Biochemist: What is the starting design, and how does it sit on its target?

The binder is a 75-residue minibinder: NKKKIEKELKGIMRDLYRFMMTGNFKIYKLFKKFMELYDENDDDDDEEKIEELEEVLEELKEAVEKLKEKRRKQQ

The target is an Activator of Hsp90 ATPase homologue 1/2-like C-terminal domain-containing protein from Bacteroidota: MALFVNNQIHFNAPVARVWDYLVNPAQTKKYMFGCEALSDWQPGSPLIWKGNFNGVELVAVKGNVVEIEPERKLVYTTFDPNNPSLEDLPENYLTVTYRLEPKDGGTDFYVQQGDFSTVANGDARYKDASNNGEGWMPLLIEIKKLVEAAN

The two are predicted to dock like this:
Amino acid sequence: MALFVNNQIHFNAPVARVWDYLVNPAQTKKYMFGCEALSDWQPGSPLIWKGNFNGVELVAVKGNVVEIEPERKLVYTTFDPNNPSLEDLPENYLTVTYRLEPKDGGTDFYVQQGDFSTVANGDARYKDASNNGEGWMPLLIEIKKLVEAAN
Amino acid sequence: NKKKIEKELKGIMRDLYRFMMTGNFKIYKLFKKFMELYDENDDDDDEEKIEELEEVLEELKEAVEKLKEKRRKQQ
């Protein structure tokens, strides 16, 4: 049985501004505590999340862009390169999907993460990612504050 | 003092990023609370604020240790 974390939120901001916050490392570091999303943003390109806090730098997540439609959709894979108990094989990567839909001058945003049933230790990782039913919402709420702030 | 708190946080920062970025948003919520308190506390002589920061840091360290044990068992 497939295991996904799904969340949605409405941003009172245009899709172009929301998209900037998803793919621009200067913006991602604001809600990911210094973590920059670094990629050439082409299908197949590497995508890494590089953490930086008080001089501590590390690659926190590695993966690849799978599909990208600017201001509409981003699909990418994720793997923890710092976990020695997981083999760096395609079957151990999880997929994250973002979808953006323009709505009333703002953006309806959807995120899906999984399939946790296909990866090593998937049940435990699913329980952690489910976050007592909140999933991604704490992160999405931070993004909402940022994209809706006056410049 | 905030320098001591910063040093302790730095020691677990690799694990914090690992767990937050790989699907453990429980750690994310704790770290967010810590950073809000940290950013509000500009003054090292506010003992109540420093104690609150220390308490949240201990919660973070405990949560990190629990997840490290879970990872070890997965081996």
């Amino acid at each position: 049985m497939a295991l996904f974390v799904n969340n949605q939120i409405h941003f009172n901001a245009p899709v172009a501004r929301v998209w900037d916050y998803l793919v621009n490392p200067a913006q991602t570091k604001k809600y990911m505590f210094g973590c920059e999303a670094l990629s050439d943003w082409q299908p197949g390109s590497p995508l890494i999340w590089k953490g930086n806090f008080n001089g501590v730098e590390l690659v926190a997540v590695k993966g690849n862009v799978v599909e990208i439609e600017p201001e509409r959709k981003l699909v990418y894979t994720t793997f923890d390169p710092n976990n020695p108990s997981l083999e760096d094989l395609p079957e151990n990567y999880l997929t994250v999907t973002y979808r953006l839909e323009p709505k009333d001058g703002g953006t309806d945003f959807y995120v899906q993460q999984g399939d946790f049933s296909t990866v090593a230790n998937g049940d435990a990782r699913y329980k952690d990612a489910s976050n007592n039913g909140e999933g991604w919402m704490p992160l999405l709420i931070e993004i909402k504050k940022l994209v809706e702030a006056a410049n | 003092n905030k320098k001591k708190i910063e040093k302790e946080l730095k020691g677990i920062m690799r694990d914090l990023y690992r767990f937050m970025m790989t699907g453990n948003f429980k750690i994310y919520k704790l770290f967010k609370k810590f950073m809000e308190l940290y950013d509000e506390n500009d003054d090292d002589d506010d003992e109540e604020k420093i104690e609150e920061l220390e308490e949240v840091l201990e919660e973070l360290k405990e949560a990190v240790e629990k997840l490290k044990e879970k990872r070890r068992k997965q081996q």

Structural biologist: All structures and binding outcomes here are computed predictions, not assay measurements. The binder's first helix lies across a hydrophobic patch including target F33, F53 and L58. The following loop meets target W136 and L139, and the second helix reaches the target's acidic E134 and E142.

Biochemist: The first round mutates K to R at position 29 and K to Q at 32. What happens?

Structural biologist: These second-helix lysines form salt bridges with target E134 and E142, respectively. Predicted binding is essentially unchanged, so the start remains the parent, our best design so far. R29 keeps its bridge and Q32 hydrogen-bonds to E142, probably making them adequate substitutes.

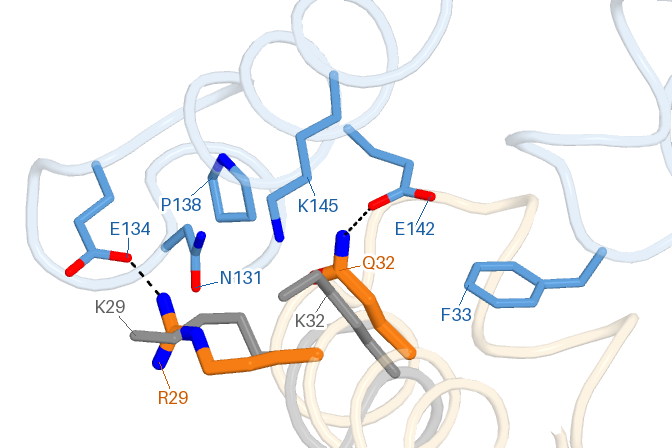
Positions 29 (K to R) and 32 (K to Q), old side chains gray and new orange, near target E134 and E142 in blue. Dashes in these pictures mark polar contacts in a single prediction; the discussion ignores those that don't recur across predictions.

Biochemist: What about K to L at position 10 and T to N at 22?

Structural biologist: In the first helix, K10 touches target V56, and T22 target D80. The variant ranks far higher and becomes the parent. L10 contacts target F53, N54 and V56, while N22 adds a hydrogen bond to the target's A60 backbone. Either nonpolar packing or that bond could be responsible.

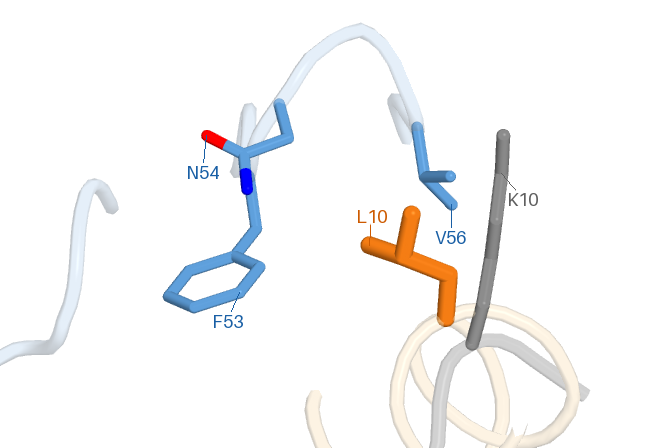
K to L at position 10, beside target F53, N54 and V56.

Biochemist: And M to E at position 20 with F to M at 31?

Structural biologist: Both rest against target F33, and F31 also meets target F53. Predicted binding is greatly reduced, and no reliable placement emerges. Putting a charge against a hydrophobic surface is a plausible cause.

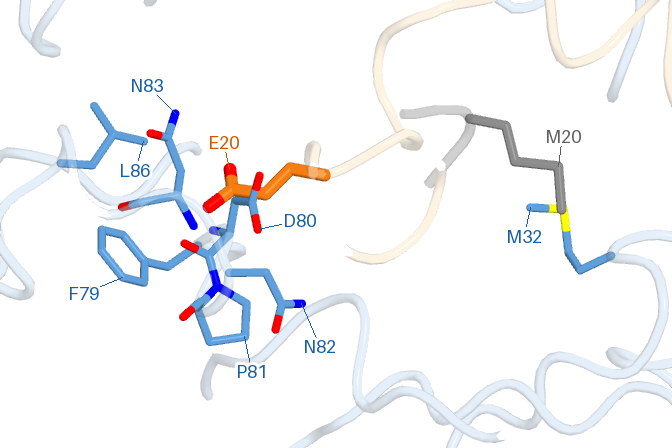
M to E at position 20, overlaid on the parent's pose, with target M32 and D80.

Biochemist: Suppose we change L to K at position 10 and K to E at 26?

Structural biologist: L10 lies against target F53, N54 and V56; the loop's K26 grazes target N131. This ranks far lower. K10 keeps those neighbors, while E26 has no lasting contact. The contacts explain little, though glutamate may suit this acidic region poorly.

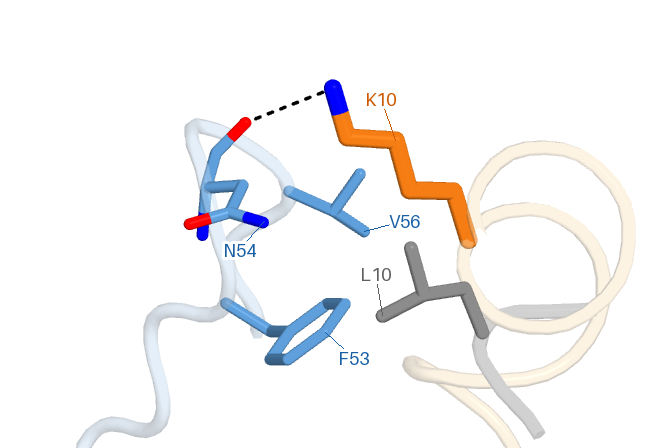
L to K at position 10, beside target F53, N54 and V56.

Biochemist: How about L to G at position 10 and F to W at 25?

Structural biologist: L10 covers that same patch, and the loop's F25 touches target N131, G135 and W136. Predicted binding is about unchanged, and the parent stays. Glycine only brushes target V56, but tryptophan hydrogen-bonds to the target backbone at A129 and G135. A gain may offset a loss.

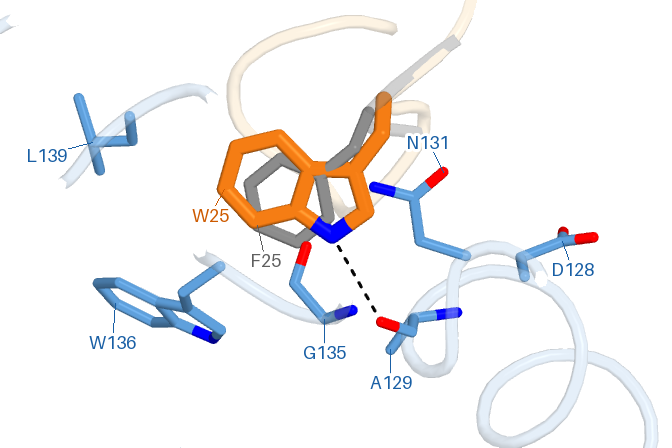
F to W at position 25, near target A129, G135 and W136.

Biochemist: What follows from R to V at position 14 and K to Y at 29?

Structural biologist: R14 touches target V56 and L58 and hydrogen-bonds to the E57 backbone; K29 pairs with target E134. The combination is computed to be strongly unfavorable. V14 still meets target L58, and Y29 target P138, but both polar links vanish, which probably matters.

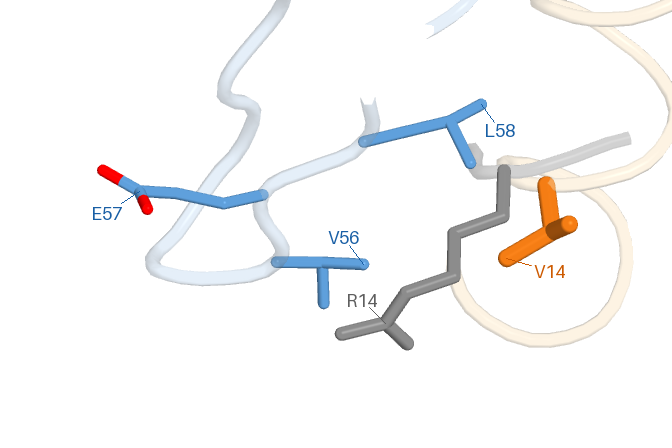
R to V at position 14, beside target V56, E57 and L58.

Biochemist: And N to D at position 24 with K to I at 26?

Structural biologist: These loop residues skim target D128 and N131, respectively. The variant ranks much lower. Neither replacement holds a contact, and the binder shifts. A more negative loop may be repelled by target D128.

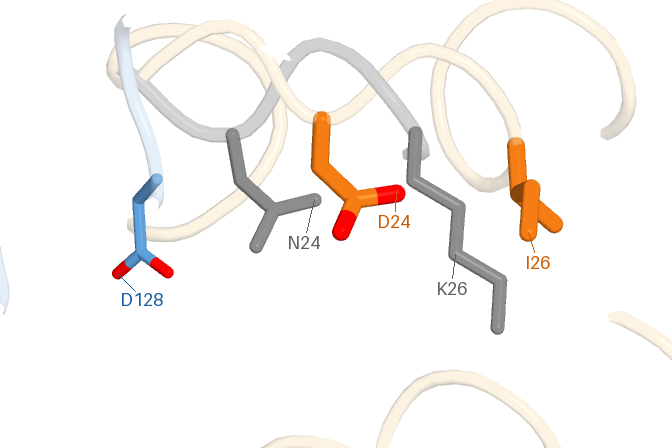
N to D at position 24 and K to I at 26, with target D128.

Biochemist: What of Y to E at position 17 and Y to F at 28?

Structural biologist: Y17 sits against target C35, F53 and L58, hydrogen-bonding to the F33 and N52 backbones. Y28 bonds to the target's Y31 backbone and touches M32, F33, P138 and L139. These mutations are predicted to diminish binding sharply, leaving no trustworthy pose. Glutamate probably fits the nonpolar site badly, though position 28 also loses its hydroxyl.

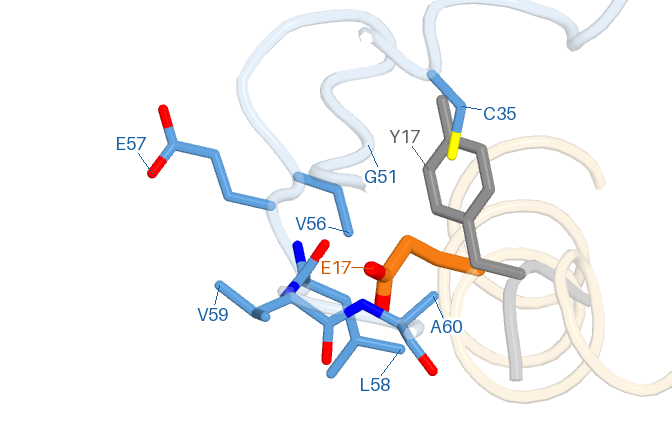
Y to E at position 17, overlaid on the parent's pose, with target C35, G51 and L58.

Biochemist: How does R to M at position 14 fare with K to L at 29?

Structural biologist: The parent's residues bond to the target's E57 backbone and E134 side chain. Predicted binding is greatly reduced. M14 and L29 preserve the packing but lose those bonds, suggesting that hydrophobic contact alone is insufficient at one or both positions.

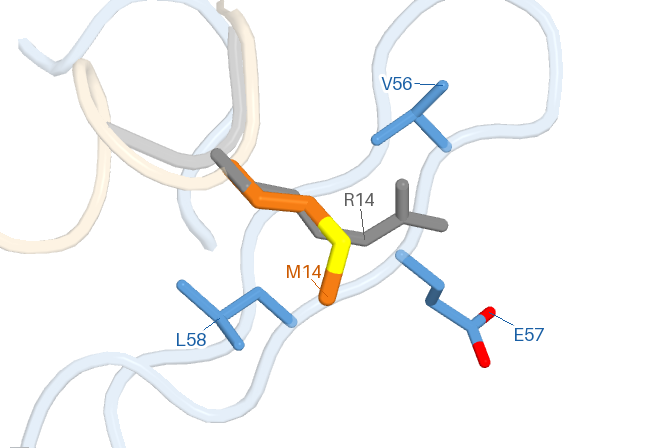
R to M at position 14, beside target V56, E57 and L58.

Biochemist: The next round has M to A at position 21 and Y to L at 28. What happens?

Structural biologist: M21 contacts target M32, C35, W49 and A60, while Y28 bonds to the target's Y31 backbone. This ranks higher and becomes the parent. A21 touches target D80, and L28 meets target F33, L139 and E142. The binder shifts, with its M20 taking over M21's site and its N22 reaching target R125. Smaller side chains may permit this reseating.

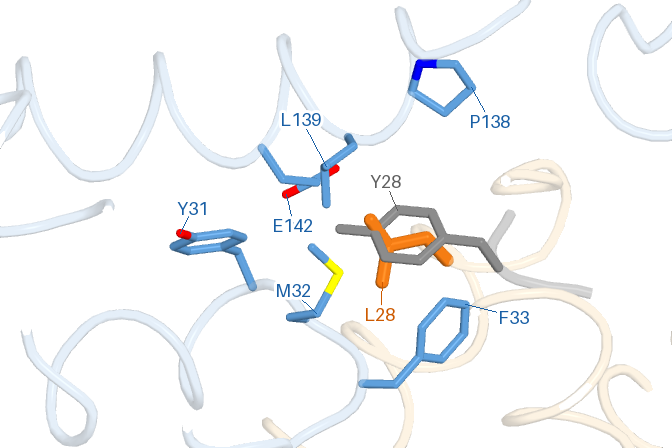
Y to L at position 28, near target Y31, F33, L139 and E142.

Biochemist: Then M to R at position 20 and M to F at 35?

Structural biologist: M20 now nestles among target M32, F33, C35, W49, A60 and V61; M35 touches target F53. The pair is computed to be highly unfavorable, and its placement is uncertain. That hydrophobic pocket probably cannot accommodate arginine's charge.

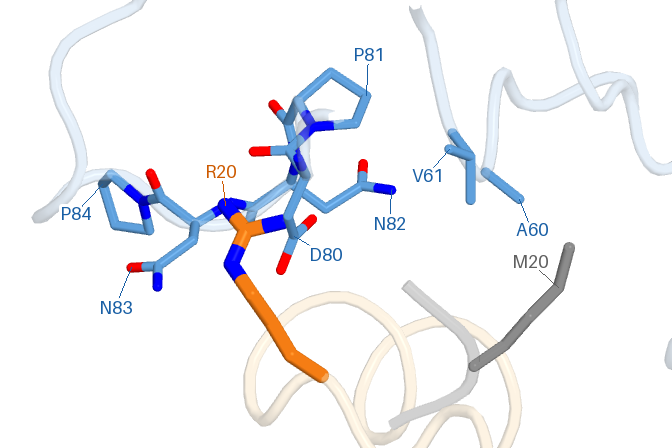
M to R at position 20, overlaid on the parent's pose, with target A60, V61 and D80.

Biochemist: And M to L at position 20 with F to R at 25?

Structural biologist: M20 fills that pocket, and F25 contacts target M32, F33, W136, P138 and L139. The variant ranks far lower, without a dependable pose. Arginine among nonpolar residues is the likelier culprit, although leucine's shape could contribute.

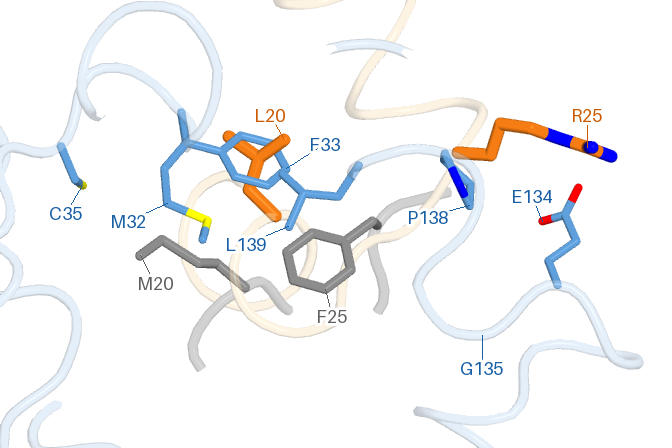
M to L at position 20 and F to R at 25, overlaid on the parent's pose, with target M32, F33 and L139.

Biochemist: What about L to A at position 10, Y to R at 17, F to V at 25 and F to M at 31?

Structural biologist: Between them, these residues cover target F53, V56, L58, W136 and F33. Predicted binding is severely reduced, and the binder cannot be placed with confidence. Losing so much aromatic and aliphatic surface probably hurts, but no mutation can be singled out.

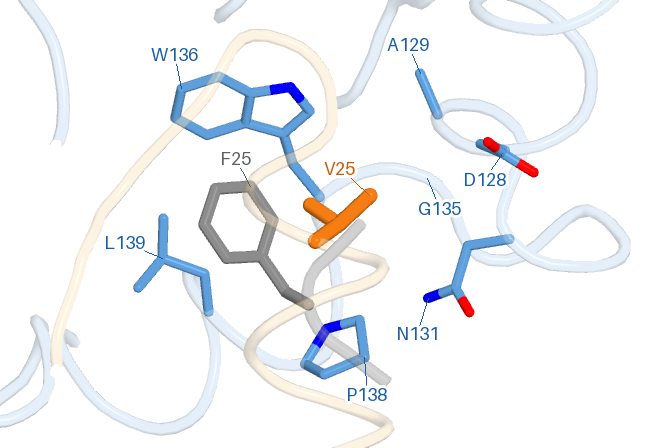
F to V at position 25, with target W136, P138 and L139.

Biochemist: Take L to I at position 16, N to T at 22, F to Y at 25 and K to E at 29. What results?

Structural biologist: L16 has no persistent contact, N22 hydrogen-bonds to target Q113, R125 and D128, F25 occupies its hydrophobic site, and K29 brushes target E142. This ranks much lower. I16 reaches target F33, but T22 lacks the hydrogen bonds, Y25 retains only target P138, and E29 holds no contact. The losses at 22 and 25 seem the likeliest causes.

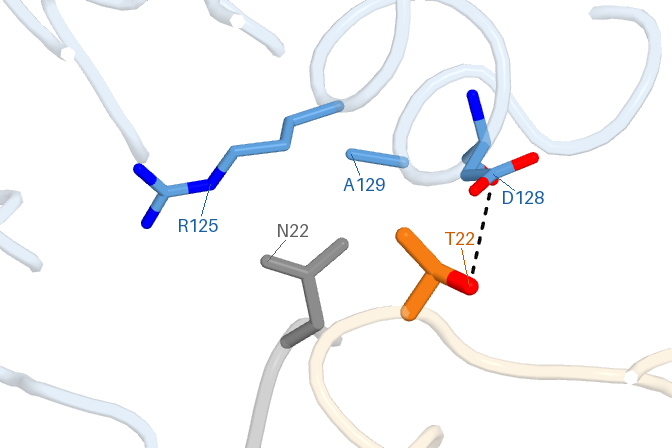
N to T at position 22, the parent overlaid on the new pose, with target R125, D128 and A129.

Biochemist: And M to V at position 20, F to Y at 31, E to D at 36 and Q to N at 74?

Structural biologist: M20 occupies its pocket, F31 touches target F33, E36 has no stable partner, and the third helix's Q74 meets target K127. The set is predicted to boost binding and becomes the parent. V20 keeps target M32 and F33, binder Y31 keeps F33, and D36 and N74 make little or no contact. Binder L10, M13 and L16 gain packing, so a smaller nonpolar residue may let the first helix settle, though no mutation is isolated.

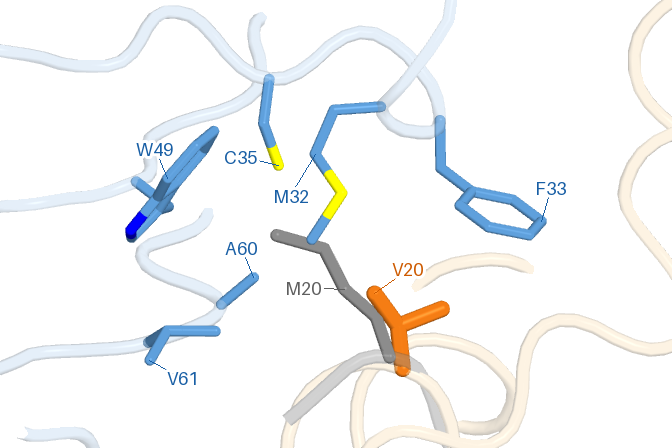
M to V at position 20, with target M32, F33, C35 and W49.

Biochemist: What of F to L at position 19, N to Y at 22, K to L at 32 and R to K at 71?

Structural biologist: F19 grazes target D128, R71 forms a salt bridge with it, N22 holds its hydrogen-bond network, and K32 pairs with target E142. Predicted binding is greatly reduced. K71 keeps its bridge, but L32 cannot, L19 loses contact, and Y22 bonds to target D80 and N83 instead. Disrupting the polar anchors at 22 and 32 probably explains the drop.

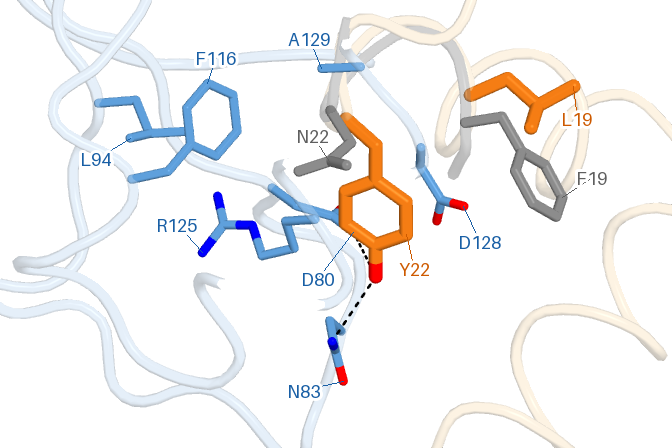
N to Y at position 22 and F to L at 19, with target D80, N83, R125 and D128.

Biochemist: Which design ranks highest overall?

Structural biologist: The one from round fifteen, far above the start. It carries L10, V20, A21, N22, L28, Y31, D36 and N74.

Its sequence is: NKKKIEKELLGIMRDLYRFVANGNFKILKLYKKFMDLYDENDDDDDEEKIEELEEVLEELKEAVEKLKEKRRKNQ

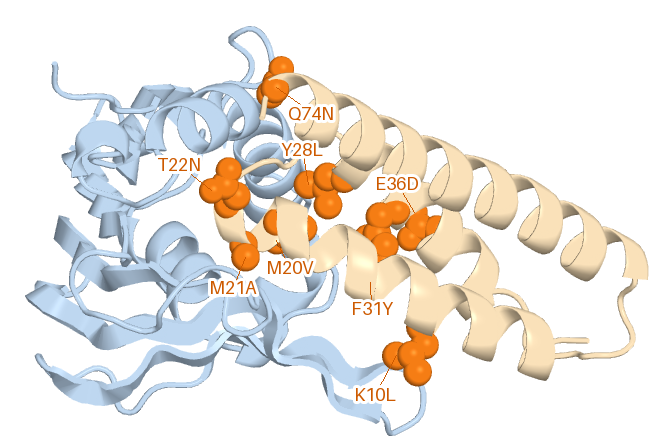
The final complex, target pale blue and binder pale orange, with side chains that differ from the start as orange spheres.

Biochemist: So what does this target want from a binder?

Structural biologist: The predictions favor a hydrophobic center around target F33, with aromatic binder residues at 17, 25 and 31 and compact nonpolar ones at 20, 21 and 28. Binder L10 extends the packing to target V56 and L58. Fit seems to matter more than bulk.

Around that center, they favor polar partners: binder N22 for target R125 and D128, and positive residues at 18, 32 and 71 for target D80, E142 and D128, although glutamine at 32 is tolerated in the starting design.

They disfavor combinations that put charge at binder positions 17, 20 or 25, make both 14 and 29 hydrophobic, make the loop more negative, or replace N22. Because the mutations come in groups, each single-position preference remains an inference.